Biochemist: The target is a bacterial YCII-related domain-containing protein: MKKYIFITPEGNTTAPNGDEVENMQVIGIVEEVADENEALKKLLLENDWIFDTEFNIAEFICHEII

The starting binder is a nanobody: QVQLVESGGGLVQPGGSLRLSCAASGFDFSDYFMTWVRQAPGKGPEWIADIEGGSATPRDDSTKGRFTISRDNAKNTLYLQMTSLKPEDTALYYCTALSDETERNPDFRRYRGPGTQVTVSS

Backbone model:
């Protein structure tokens, strides 16, 4: 069983000069899954708040971690 | 229109059994990835089990061997058979349906019922 982190390039933060800039944000960490597809399902099923956001699930980046 | 409605919850003593039902309408039930999820007070949602086609998979070690997911496609109904219930199983139980196995698809659909309360107490 494996562990995955999900991040997104969507979302903005304010730079020191006052401009909004894109920032990598952590959506969540998922453990005890066999592969990336299971990890995404678990993320979405256990983090209902994602569906209340403007984040595009298609933009999520998934990395296996230790 | 899509509708998922759970039933079968209630108050039960420790060691008891319940069968939850999830009646589905408004979509082709047989083609969906169906799940049971629970949420206890003050805790996040927990993925308990899923069924895809005829293949049932337990997802939560604390309920493995005690809870069994099944479906009756002729009745568009999903079931969760619960046995050996414990106070820590107290939660809102709800079903979900996922319409696309590639969750990165922008046409991805998730449907969720309002849930049925299960309370396990002496």

How does it sit?

Structural biologist: Mostly against target helices. With each chain numbered sequentially, binder Thr35, Val37, Trp47 and Thr96 gather around target Leu45, and binder Phe108 lies against target Leu44, Phe51 and Ile57. Salt bridges join binder Arg59 to target Glu38, and binder Arg110 and Arg112 to target Asp48. All structures and shifts in binding here come from computation, not measurement.

Biochemist: Each step mutates the incumbent, the best design so far. What do T35W and E101R do?

Structural biologist: Predicted affinity is far lower. Binder Thr35 in CDR1 touches target Leu45, while Glu101 in CDR3 has no lasting partner. The variant cannot be placed reliably. Tryptophan may crowd Leu45, but either mutation could be responsible.

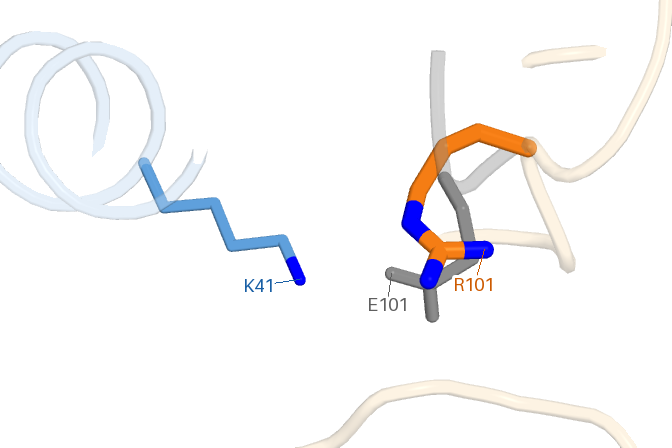
E101R near target Lys41, overlaid on the earlier pose, with the old side chain gray, the new one orange and the target blue. These views use one predicted model apiece and draw its polar contacts as dashes; the text goes by what most predictions agree on, which may be fewer bonds.

Biochemist: What about E103R with R110Y?

Structural biologist: Predicted affinity is about the same, so the start stays. Binder Glu103 rests against target Lys41 and Leu40, whereas Arg103 finds no steady partner. Tyr110 replaces the salt bridge to target Asp48 with a hydrogen bond and packing, and keeps Phe51. Binder Val37 loses target Leu45. The mutations could be neutral or offset each other.

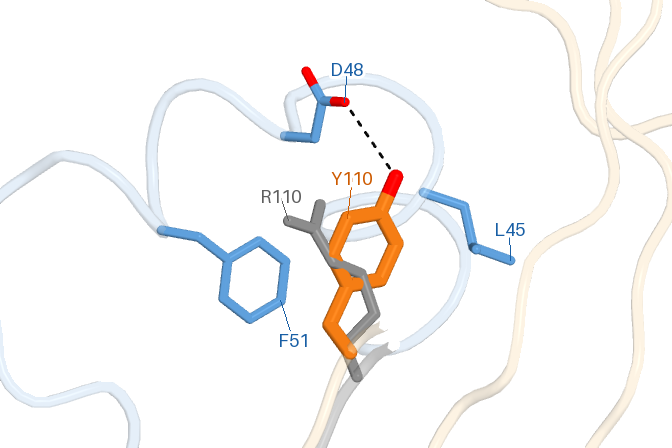
R110Y with target Leu45, Asp48 and Phe51.

Biochemist: And L98A with E103Q?

Structural biologist: That pair is computed to be strongly unfavorable. Beforehand, binder Leu98 grazes target Lys41 and Glu103 lies against it; afterward, the pose is uncertain. Losing either hydrophobic bulk or a negative charge near that lysine might matter.

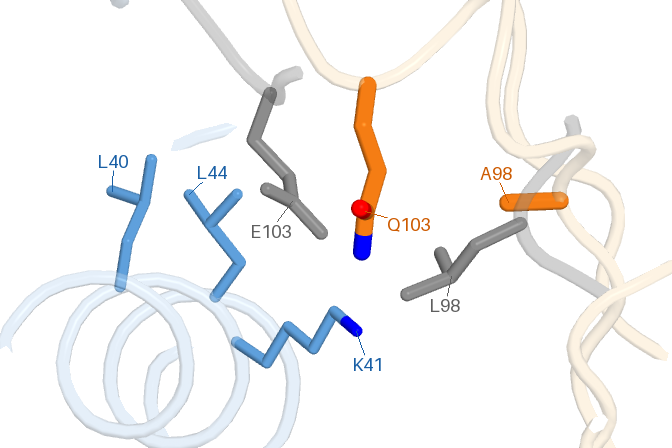
L98A and E103Q overlaid on the earlier pose, with target Leu40, Lys41 and Leu44.

Biochemist: How does R110N fare?

Structural biologist: Its predicted affinity is much lower. Binder Arg110 pairs with target Asp48 and leans on Phe51. Short, neutral asparagine probably does neither job well, though there is no dependable pose to inspect.

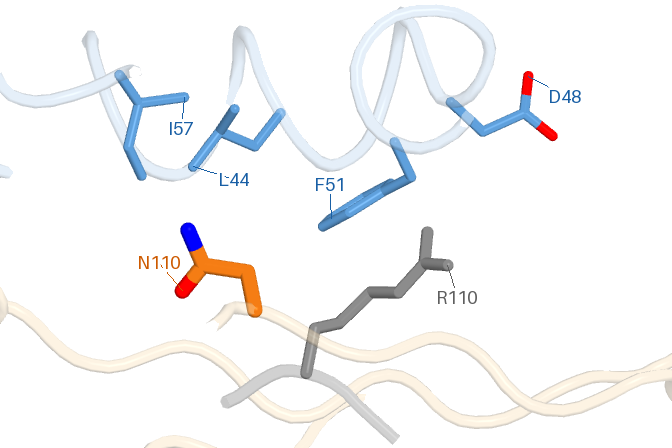
R110N with target Leu44, Asp48, Phe51 and Ile57.

Biochemist: What does E101D do?

Structural biologist: It is computed to be roughly neutral and is not kept. Neither acid contacts the target consistently, which fits that result, although binder Phe108 slips off target Leu44.

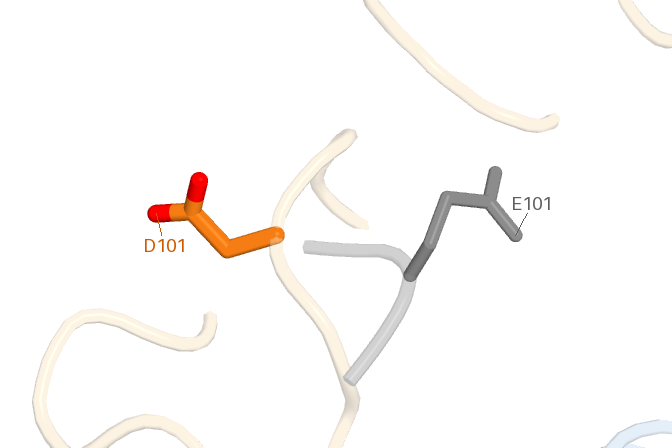
E101D, with the old binder overlaid on the new pose and no target residue near enough to draw.

Biochemist: And F33W together with F108H?

Structural biologist: Predicted affinity is far lower. Binder Phe33 lies along target Lys41, and Phe108 covers the target's Leu44, Phe51 and Ile57. The new contacts are uncertain. Polar histidine may suit that oily patch poorly, or tryptophan may be too bulky; this step cannot separate them.

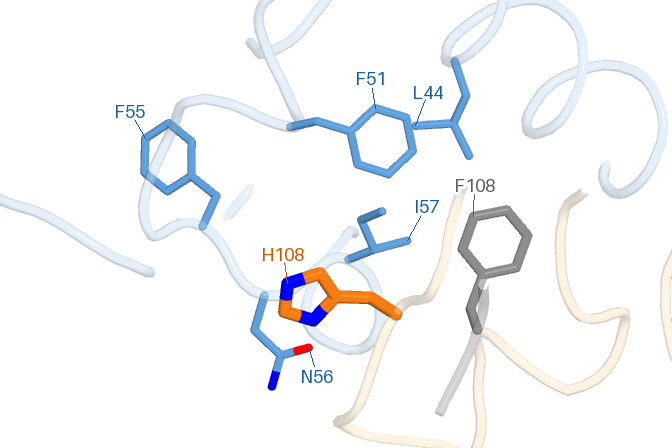
F108H with target residues including Leu44, Phe51 and Ile57.

Biochemist: What happens with R110F?

Structural biologist: It is computed to be unfavorable. A phenyl ring could in principle replace arginine against target Phe51, but it offers Asp48 neither charge nor a hydrogen bond. That is an inference, since the variant has no trustworthy pose.

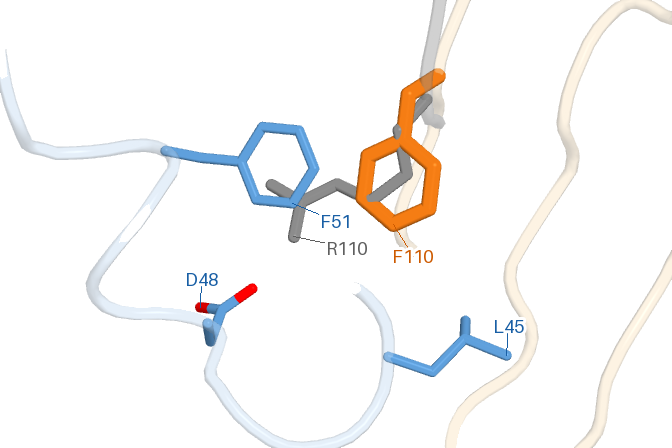
R110F overlaid on the earlier pose, with target Leu45, Asp48 and Phe51.

Biochemist: And T35I?

Structural biologist: Predicted affinity is much lower, so the start remains the incumbent. Binder Thr35 meets target Leu45, while the isoleucine variant settles into no clear position. Although isoleucine seems a natural partner for leucine, space may be tight, or threonine's hydroxyl may support the binder's own structure.

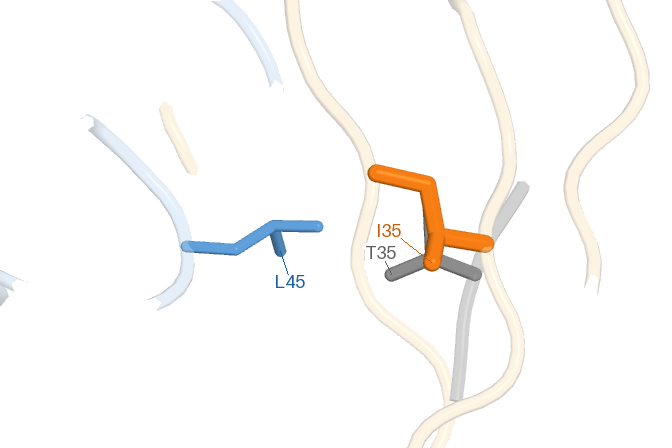
T35I beside target Leu45.

Biochemist: What comes of P58I with N105G?

Structural biologist: The pair is computed to be favorable, and this variant becomes the incumbent. Binder position 58 in CDR2 has no steady target contact before or after. In CDR3, Asn105 has none either, and Gly105 only brushes target Ala58. The contacts explain little. Removing proline and adding glycine both loosen the backbone, which might help the loops settle, but neither mutation can be credited alone.

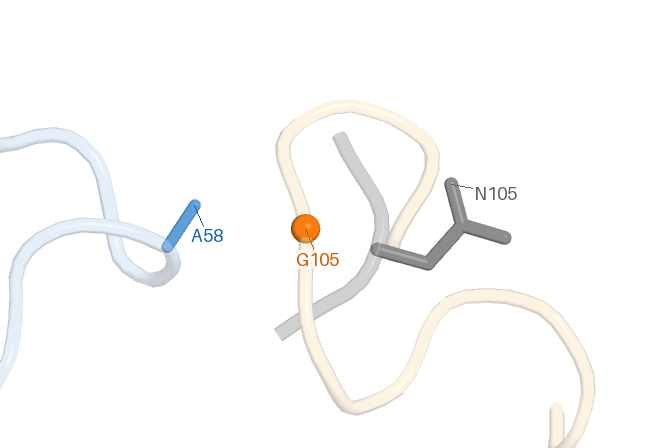
N105G beside target Ala58.

Biochemist: On that background, what about E52D with R110S?

Structural biologist: Predicted affinity is lower. Binder Glu52 skims target Lys41, and the shorter Asp52 loses that touch. Ser110 still meets target Phe51 but gives up the Asp48 salt bridge, a plausible cost that this pairing does not isolate.

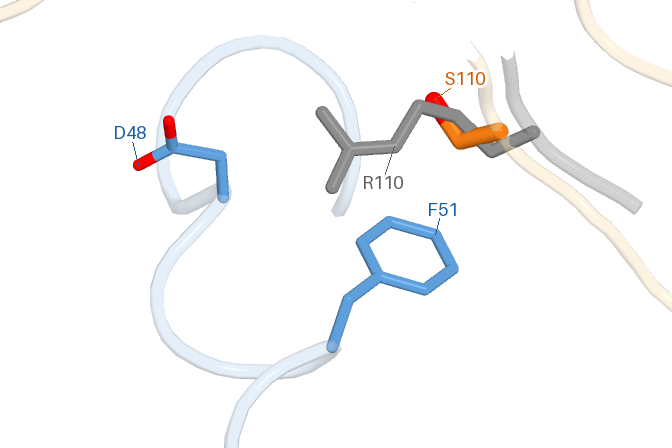
R110S with target Asp48 and Phe51.

Biochemist: How about R59S?

Structural biologist: That is computed to be highly unfavorable. Binder Arg59 in CDR2 lies against target Glu38 and forms a salt bridge with it. Serine has neither the reach nor the charge, and the variant cannot be positioned with confidence, suggesting that this pairing anchors the binder.

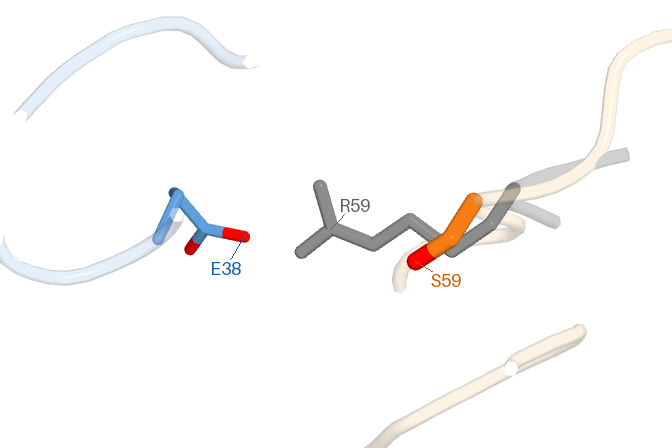
R59S beside target Glu38.

Biochemist: And F108I?

Structural biologist: Predicted affinity is essentially unchanged, so Phe108 stays. The ring contacts target Leu44, Phe51 and Ile57, whereas isoleucine contacts Leu40 and Leu44. A sizeable hydrophobic side chain can apparently trade one part of this surface for another.

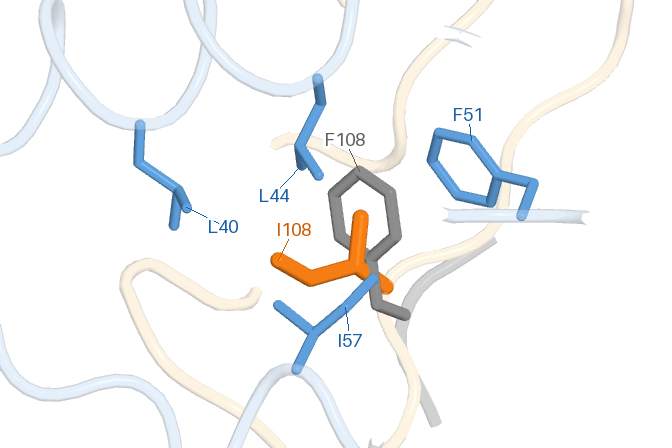
F108I with target Leu40, Leu44, Phe51 and Ile57.

Biochemist: What does R110G give?

Structural biologist: Lower predicted affinity. Without a side chain, binder position 110 loses its salt bridge to target Asp48 and hardly reaches Phe51. Binder Glu101 gains a salt bridge to target Lys41, and binder Arg112 nestles against Asp48, but these evidently do not compensate.

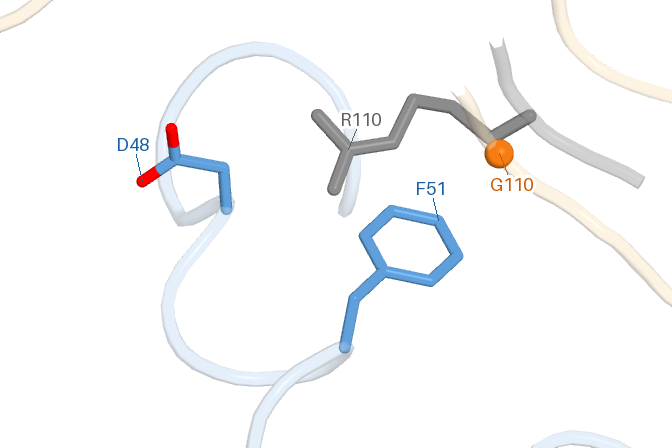
R110G with target Asp48 and Phe51.

Biochemist: And T102D?

Structural biologist: Predicted affinity is far higher, and Asp102 joins Ile58 and Gly105 in the incumbent. Neither threonine nor aspartate holds a target contact here. However, neighboring binder Glu103 gains a salt bridge to target Lys41 and packing against Leu40 and Leu44, while binder Phe108 loses target Ile57. The effect seems indirect, perhaps through the shape of CDR3.

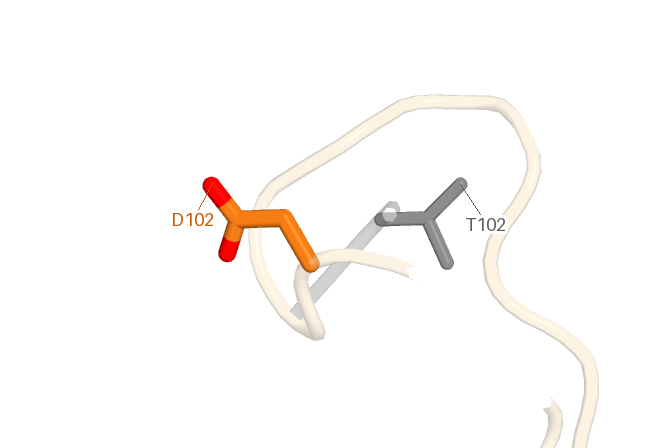
T102D, with no target residue close enough to show.

Biochemist: What about R110Y on its own?

Structural biologist: It is computed to be favorable and is carried forward. Binder Tyr110 exchanges the salt bridge for a hydrogen bond to target Asp48, and lies against both Asp48 and Phe51. Phenylalanine's earlier result suggests that the hydroxyl matters. E103R may have masked this benefit in the paired step, but the background has also changed since both comparisons.

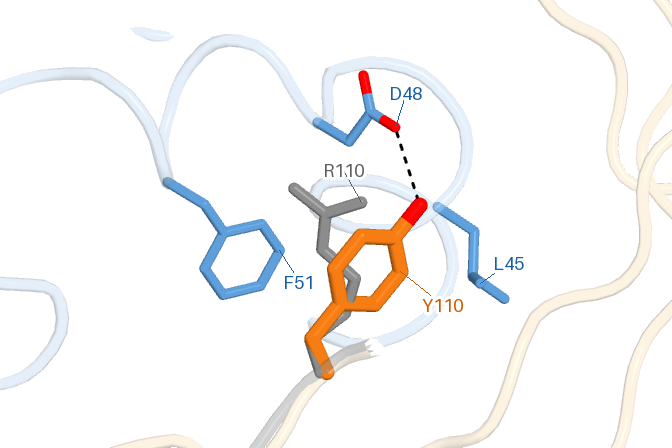
R110Y with target Leu45, Asp48 and Phe51.

Biochemist: And Y110K from there?

Structural biologist: Predicted affinity is much lower, so tyrosine stays. Lysine keeps target Phe51, forms a salt bridge with Asp48 and hydrogen-bonds to the Leu44 backbone. Elsewhere, binder Leu98 gains target Lys41 and binder Trp47 loses target Glu38. These contacts do not readily explain so large a drop; a flexible chain may fill the site less well than a rigid ring.

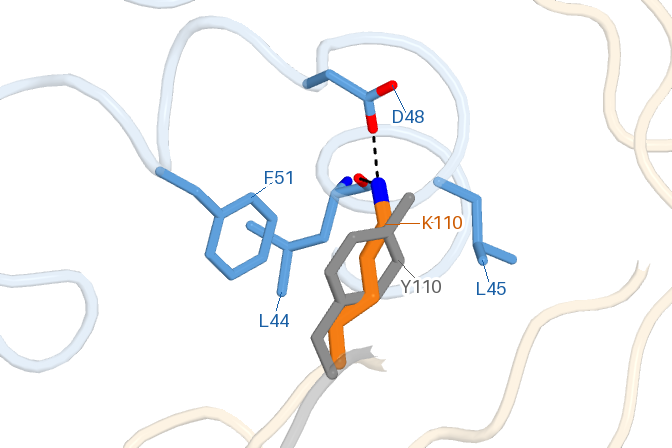
Y110K with target Leu44, Leu45, Asp48 and Phe51.

Biochemist: How does F108V fare?

Structural biologist: It is computed to be strongly unfavorable. Valine keeps the incumbent's contact with target Phe51, but binder Val37 and Leu98 lose target Leu45, and binder Arg104 loses target Ile57. The smaller side chain may leave the surrounding interface less supported, whereas the somewhat larger isoleucine is tolerated on an earlier background.

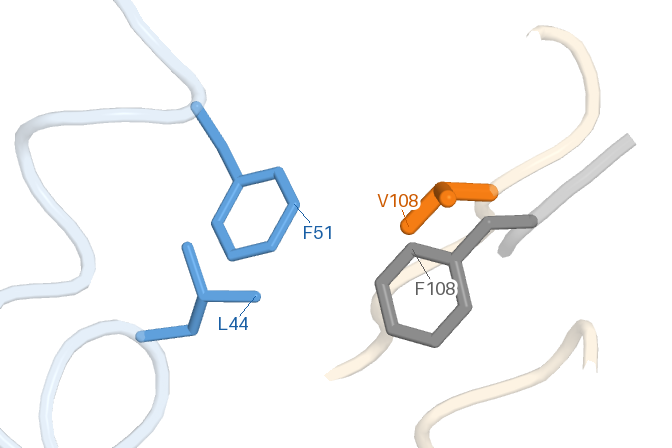
F108V with target Leu44 and Phe51.

Biochemist: Which design is best overall?

Structural biologist: The one carrying P58I, T102D, N105G and R110Y, with a confidently modelled interface and far higher predicted affinity than the start: QVQLVESGGGLVQPGGSLRLSCAASGFDFSDYFMTWVRQAPGKGPEWIADIEGGSATIRDDSTKGRFTISRDNAKNTLYLQMTSLKPEDTALYYCTALSDEDERGPDFRYYRGPGTQVTVSS

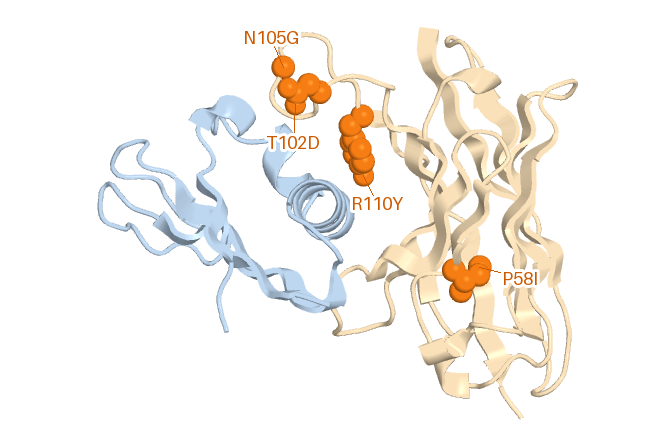
The whole final complex, with the target pale blue, the binder pale orange and side chains that differ from the start as orange spheres.

Biochemist: So what does this target want from a binder?

Structural biologist: The predictions favor close packing around target Leu45, supplied by binder Thr35, Val37, Trp47, Thr96 and Leu98. Framework Trp47 also stretches along the helix from target Glu38 to Glu46, where it makes a backbone hydrogen bond.

Around that core, they favor complementary charges: binder Arg59 for target Glu38, Glu103 for Lys41, and Arg112 for Asp48. Binder Arg104 hydrogen-bonds to the backbone of target Phe60. Position 108 suits a large hydrophobic side chain, and position 110 does best with tyrosine, which combines packing against target Phe51 with a hydrogen bond to Asp48. Asp102 and the Ile58 and Gly105 pair are favored despite little direct contact, possibly by shaping the loops.

The predictions argue against extra bulk at 35, losing arginine at 59, shrinking 108 to valine, and putting asparagine, glycine, phenylalanine or lysine at 110, where a matching charge alone appears insufficient.